A histidine near the amino terminus of a bacterial Roadblock/LC7 domain-containing protein lay in the middle of the site considered here. Around it were the start of the first helix, a few strand and loop residues, and the carboxy-terminal tail. The binder was a nanobody, numbered sequentially along its chain. All structures and outcomes were model predictions, and none was tested experimentally.

Target: MKLHPEAEAFCREKLGGLIDRCEGAYGAILSTIDGNELTAATQRELPTSRIAAMSSSLVALGETMAREARQQACKFVIVENSDGYAVTMRITPRLVLTSFAGKQANLGMLLSSSRATADVIASSVKTS

Starting nanobody: QVQLQESGGGLVQAGGSLRLSCAASGTLSRFAAMGWYRQAPGKEREFVATITRGGRTDYADSVKGRFTISRDNAKNTVYLQMNSLKPEDTAVYYCAVELFFRGEPAYWGQGTQVTVSS

The predicted pose of the binder on its target:
Amino acid sequence: MKLHPEAEAFCREKLGGLIDRCEGAYGAILSTIDGNELTAATQRELPTSRIAAMSSSLVALGETMAREARQQACKFVIVENSDGYAVTMRITPRLVLTSFAGKQANLGMLLSSSRATADVIASSVKTS
Amino acid sequence: QVQLQESGGGLVQAGGSLRLSCAASGTLSRFAAMGWYRQAPGKEREFVATITRGGRTDYADSVKGRFTISRDNAKNTVYLQMNSLKPEDTAVYYCAVELFFRGEPAYWGQGTQVTVSS
Repeated sequence: MKLHPEAEAFCREKLGGLIDRCEGAYGAILSTIDGNELTAATQRELPTSRIAAMSSSLVALGETMAREARQQACKFVIVENSDGYAVTMRITPRLVLTSFAGKQANLGMLLSSSRATADVIASSVKTS
Repeated sequence: QVQLQESGGGLVQAGGSLRLSCAASGTLSRFAAMGWYRQAPGKEREFVATITRGGRTDYADSVKGRFTISRDNAKNTVYLQMNSLKPEDTAVYYCAVELFFRGEPAYWGQGTQVTVSS
């Protein structure tokens, strides 16, 4: 599955903006819920296609856990690692956003910046 | 909500030409691609051509070199110039809008009949 070229360029620009505005962020990937990478912005070498596939699984498990725990919607899945964070969120029924930041990053800033970027992308899908 | 209105269909002899038009009402995203699909009797609807707001085009192999798609962004109107028409081009031609993903029409017109006689 692929985006039309103008949509891909727009999304890549917004992912780049996330990295630029969020200190410590170094990667952002837009993908489908089926695990297919659509576009990405990175400052480090990342296996973006494999991460897109893993992000699909993370969202599915997070959503299942939220339902089983009767916590309603899953807002995001956070993986806190020794050297940083990964945040994955469903942004529309078909789209997933995953962002990465180093351990010096402020997690709250990463979450809010990721949500802001997700909202801009989701809004463009709704109006198209 | 987008509504699509096709025009320009009709009967034409083989080797002839027709120009289809489709106007979209409502608001289209800057990413919306407009295009044409066609359906011959007893067959599945098939892709013909698309054009993005930026002018990038894509064509089915069966129409390359004979059909030209163009777009007037100010009027939200797409055109299909069909030259060197063949009897196998006979079909109902549908205007379509693809919002974000390639090959996934979100809106369809009602269709216009094109009949190419021998």

In the starting complex, the nanobody's CDR3 ran along the target's first few residues, with binder E98 hydrogen-bonded to the histidine, H4. CDR1 lay against the first helix and the tail, and CDR2 met target P5 and E6. Each mutant was compared with the reference, meaning the best design so far, which was initially the starting nanobody.

The L99D form of the binder was predicted to grip the target about as tightly as the reference. In CDR3, the leucine had rested on target S128, whereas the aspartate rested on T127, which binder S29 now also touched. This polar end of the target seemed to have no particular need for a greasy partner. The edit was not kept.

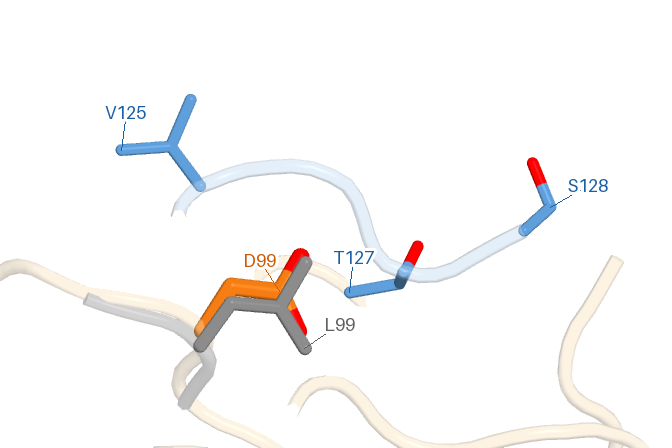
L99D beside target V125, T127 and S128, with the old side chain in gray, the new one in orange and target residues in blue. The close-ups each come from a single predicted structure, whose polar contacts are dashed; the text goes by what most predictions agree on, which may be fewer bonds.

Next to the reference, the F100Y mutant was predicted to bind far worse. The CDR3 phenylalanine had nestled among target L3, A7, C11 and V125, while its backbone hydrogen-bonded to that of H4. With tyrosine, no reliable complex could be modelled. The added hydroxyl probably found neither room nor a polar partner in this hydrophobic pocket, and phenylalanine stayed.

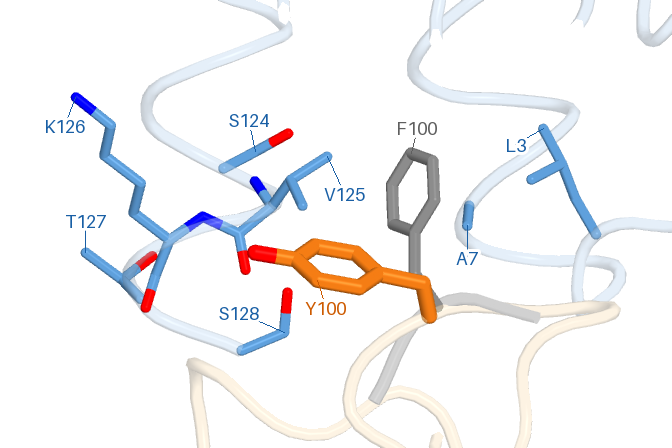
F100Y overlaid on the reference pose, with target L3, A7 and S124 through S128.

It would seem that G55L left predicted affinity where it was. Glycine and leucine alike only grazed target E6 from this CDR2 position. A larger hydrophobic side chain has little to offer unless it finds a surface to cover, and the edit was set aside.

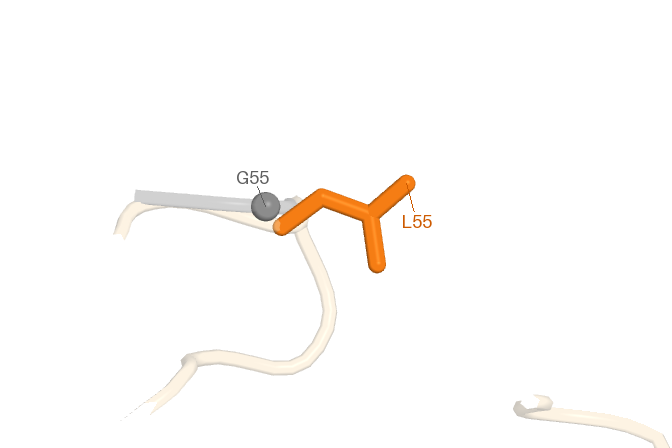
G55L, with no target residue near enough to be drawn.

Under F101W, computed binding was worse. The CDR3 phenylalanine had filled a largely hydrophobic patch formed by target M1, L3, L38, R94 and L95. Tryptophan retained these neighbors and reached K2 as well, so lost contacts did not account for the result. The larger ring may have fitted the patch less comfortably, and it was not adopted.

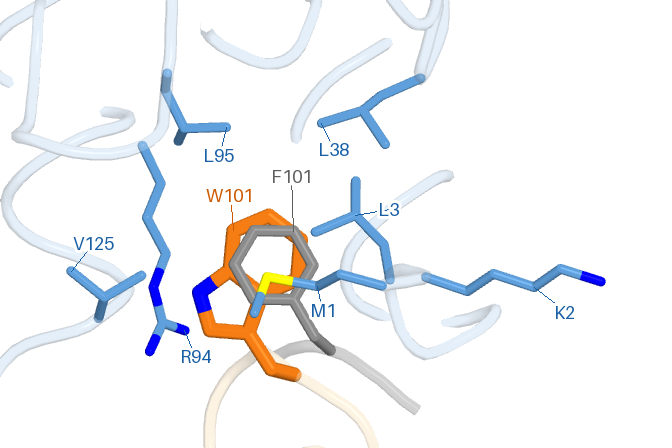
F101W among target M1, K2, L3, L38, R94, L95 and V125.

In the presence of R102Q, modelled binding appeared essentially unaffected. Like the arginine, the glutamine lay along target K2, L3 and H4 and made a main-chain hydrogen bond with K2. It added a hydrogen bond to the backbone of L3, perhaps one that merely replaced a bond to water. The reference kept its CDR3 arginine.

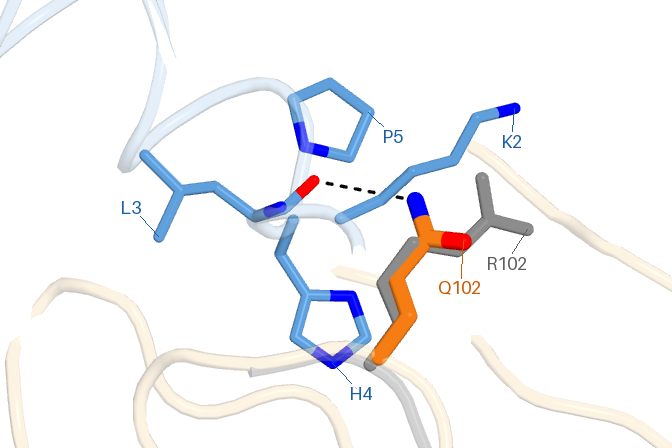
R102Q alongside target K2, L3, H4 and P5.

F101Y left the binder's predicted hold on the target far looser than that of the reference. The phenylalanine had sat against target L3, L38 and their neighbors, but the tyrosine mutant could not be placed with confidence. Burying a hydroxyl is costly when nothing replaces its water partners. Together with the tryptophan result, this suggested a patch suited to a compact, wholly nonpolar ring, and F101 remained.

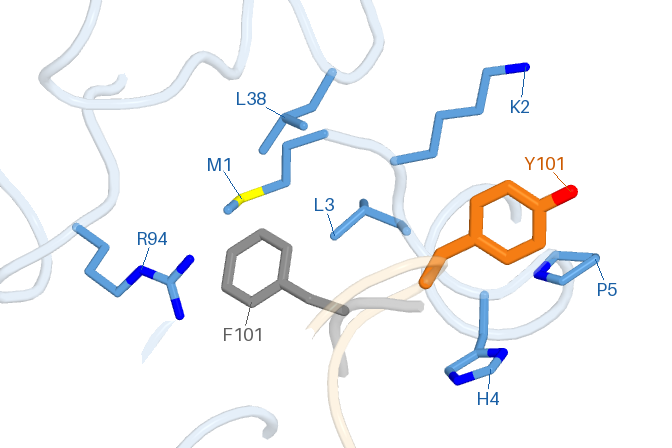
F101Y overlaid on the reference pose, with target M1 through P5, L38 and R94.

The L28F form was expected to grip the target about as tightly as the reference. The CDR1 leucine had made no lasting contact, and the phenylalanine only brushed target S128. Nearby, binder R30 slipped off target F10 without an evident net penalty. Position 28 appeared too peripheral to profit from a ring, so leucine was retained.

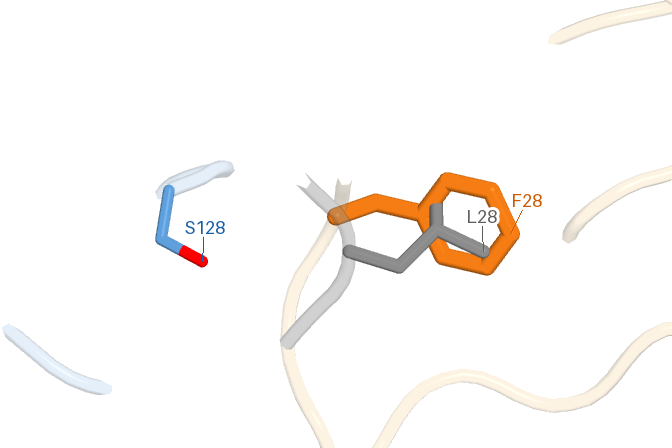
L28F near target S128.

Compared with the reference, the A33L mutant bound far worse in the model. Both side chains touched target H4 from CDR1. With leucine, binder F101 gained a backbone hydrogen bond to H4, but binder T52 and G54 lost their hydrogen bonds to target E6. The extra bulk probably crowded the histidine and shifted the neighboring loops. Alanine stayed.

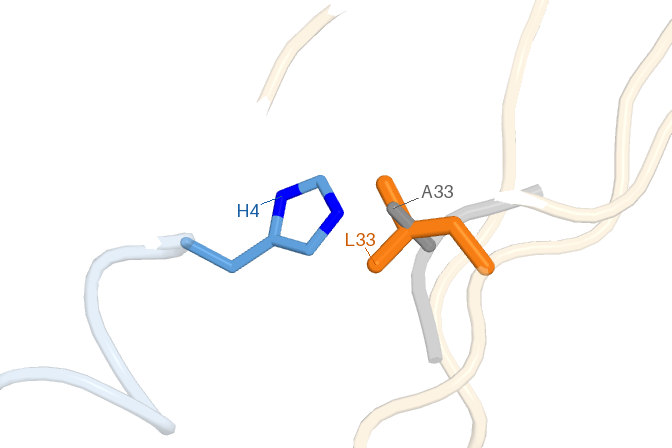
A33L against target H4.

R102S seemed to leave predicted affinity unchanged. The short serine gave up the arginine's contacts with target L3 and H4, yet still touched K2 and preserved the main-chain hydrogen bond to it. Since arginine, glutamine and serine fared alike, this position probably contributed mainly through its backbone. The edit was not carried forward.

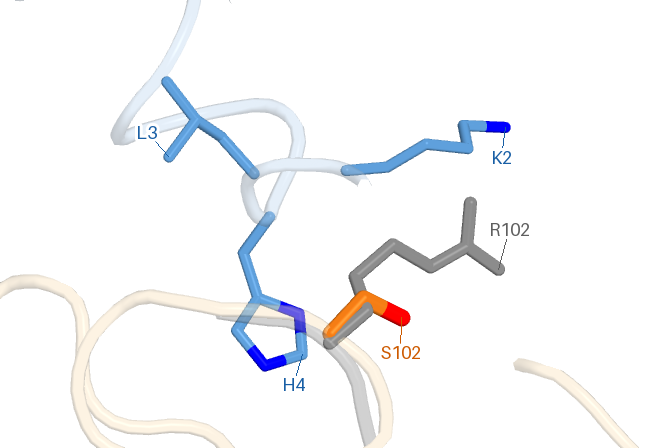
R102S alongside target K2, L3 and H4.

Under F31V, predicted binding was much worse. The CDR1 phenylalanine had spanned target E6, A7 and F10 on the first helix and reached S124, whereas the valine mutant yielded no dependable binding geometry. Valine is hydrophobic too, but was presumably too short to cover this surface or meet the ring of F10. It was rejected.

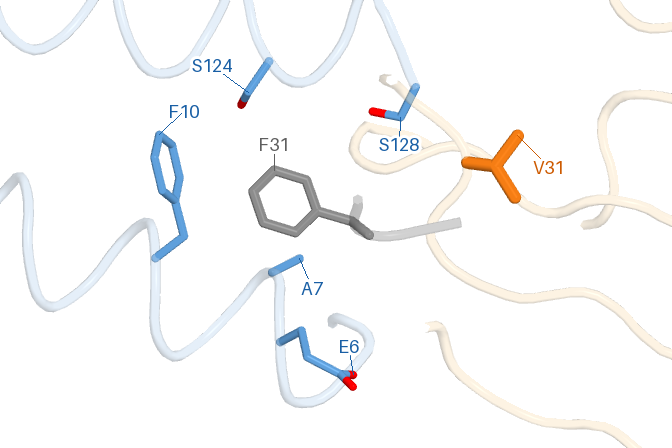
F31V overlaid on the reference pose, with target E6, A7, F10, S124 and S128.

With F31Y present, computed binding appeared diminished. Tyrosine preserved the contacts with target E6, A7 and F10 but no longer touched S124, which binder F100 now met. Binder R30 also left target F10. A ring thus seemed to serve better than valine here, although its hydroxyl may have disturbed the fit. Phenylalanine was kept.

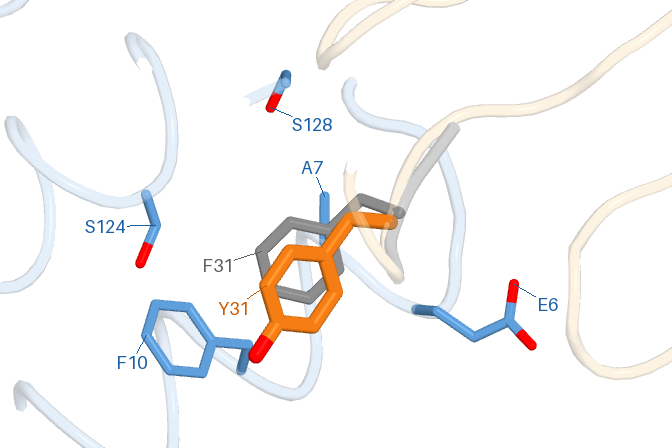
F31Y against target E6, A7 and F10, with S124 and S128 nearby.

S29D left the modelled hold on the target tighter. The CDR1 serine had rested on target S128, while the aspartate only skimmed K126, T127 and S128, and binder F101 lost touch with target L95. These contacts did not explain the gain. Attraction between the new negative charge and K126 was a possible cause, though no salt bridge was seen. This mutant became the reference.

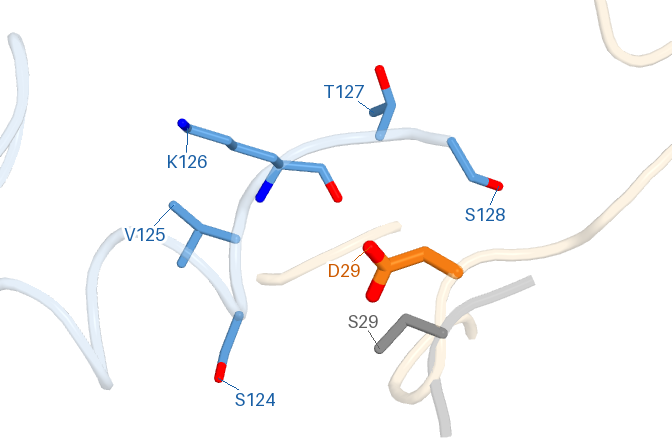
S29D beside the target segment from S124 to S128.

The Y107K form was predicted to grip the target just about as tightly as the new reference. Neither tyrosine nor lysine made steady contact from this position at the end of CDR3. A main-chain hydrogen bond appeared between binder F100 and target K126, but brought no evident benefit, and the lysine was not kept.

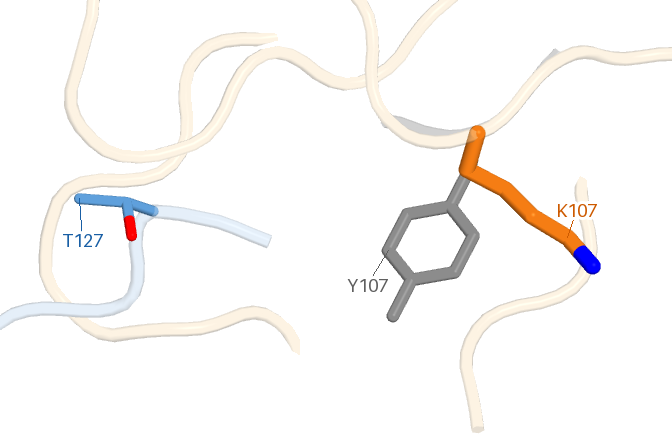
Y107K near target T127.

Next to the reference, the G54K mutant was computed to bind about equally well. The CDR2 backbone still hydrogen-bonded to target E6, and the lysine side chain now lay against that glutamate. The opposite charges formed no salt bridge, perhaps because both remained well solvated. Glycine stayed in place.

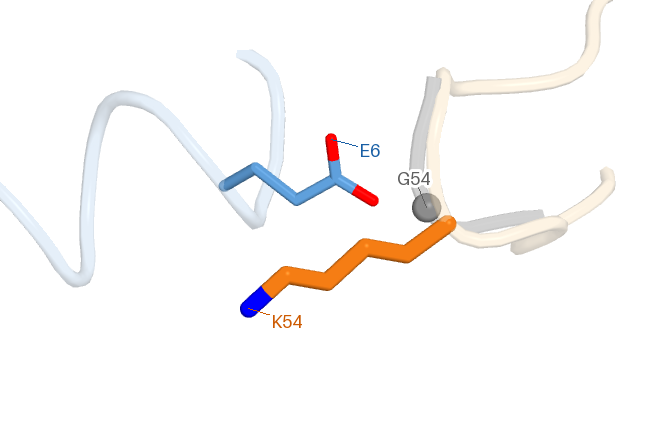
G54K beside target E6.

It would seem that G54D also left predicted affinity where it was. The backbone bond to target E6 survived, although the aspartate rested against that residue and brought a like charge close to it. Binder T52 lost its hydrogen bond to E6, and binder F31 gained contact with target V125. Tolerance of either charge suggested that the backbone mattered more than the side chain at position 54. The reference was unchanged.

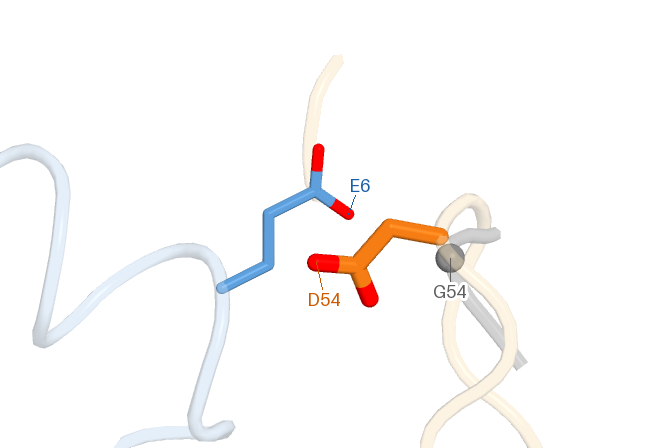
G54D beside target E6.

Under R30Y, modelled binding was far worse. Tyrosine lay on target F10 from CDR1, as the arginine had, while binder T52 lost its hydrogen bond to target E6. The same loss had been tolerated in G54D, so the contacts did not explain so large a decline. Arginine's flexibility or charge may have suited the area next to E6 better than a rigid ring. R30 was retained.

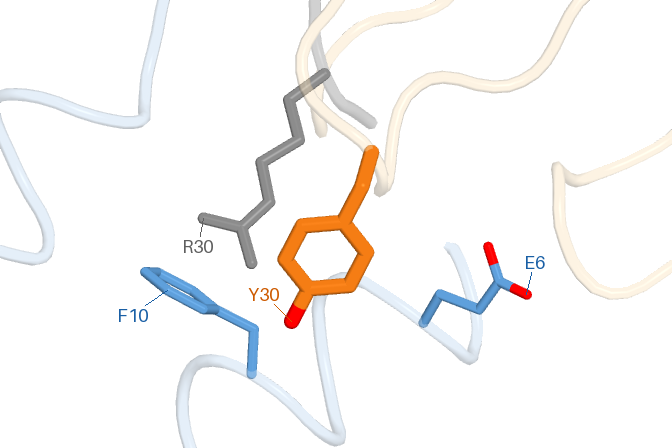
R30Y near target E6 and F10.

In the presence of Y107D, predicted binding appeared enhanced. The aspartate, like the tyrosine, made no sustained contact with the target. Binder F31 gained contact with target V125, and binder F100 formed a main-chain hydrogen bond with target K126, but each change had appeared before without benefit. Because lysine had not helped here, an indirect effect of negative charge, on the loop or on basic target residues, was plausible. The edit joined S29D in the reference.

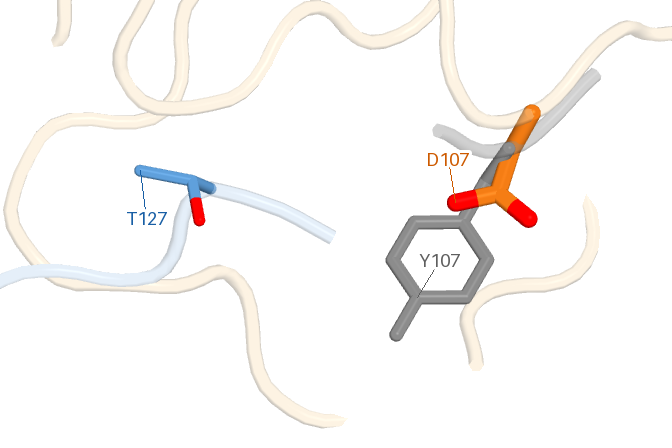
Y107D near target T127.

D29Y left the binder's computed hold tighter than that of the reference. The aspartate had by then settled against target K126. Tyrosine lay across S124, V125 and K126 and hydrogen-bonded to the backbone of S124 and K126, so both its ring and its polar character seemed useful here.

The surrounding contacts shifted as well. Binder L99 moved from target S128 to T127, binder A106 met S128, and binder F101 regained target L95. Binder F31 lost target V125, and binder F100 lost its main-chain bond with target H4. Position 29 evidently did not require a negative charge, and probably gained more from engaging the tail directly. The edit was kept.

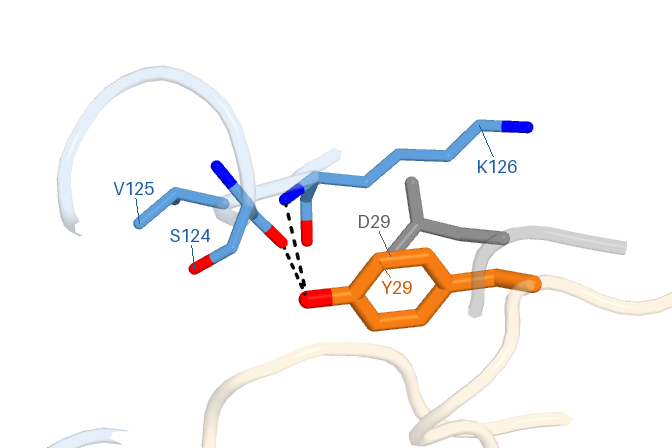
D29Y against target S124, V125 and K126.

This last mutant was the best design overall. It differed from the starting nanobody by S29Y+Y107D, had a confidently modelled interface, and was predicted to bind far better than the start.

Final nanobody: QVQLQESGGGLVQAGGSLRLSCAASGTLYRFAAMGWYRQAPGKEREFVATITRGGRTDYADSVKGRFTISRDNAKNTVYLQMNSLKPEDTAVYYCAVELFFRGEPADWGQGTQVTVSS

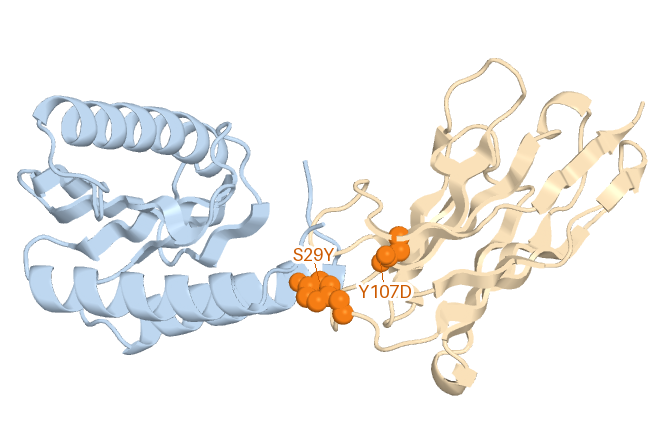
The final complex, with the target in pale blue, the binder in pale orange and the side chains that differ from the start as orange spheres.

Taken together, the predictions favored a binder built around phenylalanines: F100 in the pocket of target L3, A7, C11 and V125, F101 on the patch around target L38 and L95, and F31 against the first helix. Tyrosine was unfavorable at each of them, as were tryptophan at 101 and valine at 31. The predictions also preferred a small alanine at binder position 33, facing target H4, and arginine over tyrosine at 30, beside target F10. Binder E98 bonded to target H4 and binder E104 formed a salt bridge with target R94, but neither was varied.

Binder positions 54 and 102 appeared to need their backbone hydrogen bonds more than any particular side chain, and the edits at 28, 55 and 99 made little difference. The predicted gains lay near the target's tail, with a tyrosine at 29 that could both pack and hydrogen-bond, and an aspartate at 107 just outside the contact surface. The models thus favored placing polar groups at this edge, keeping hydroxyls out of the hydrophobic core, and avoiding added bulk against the central histidine.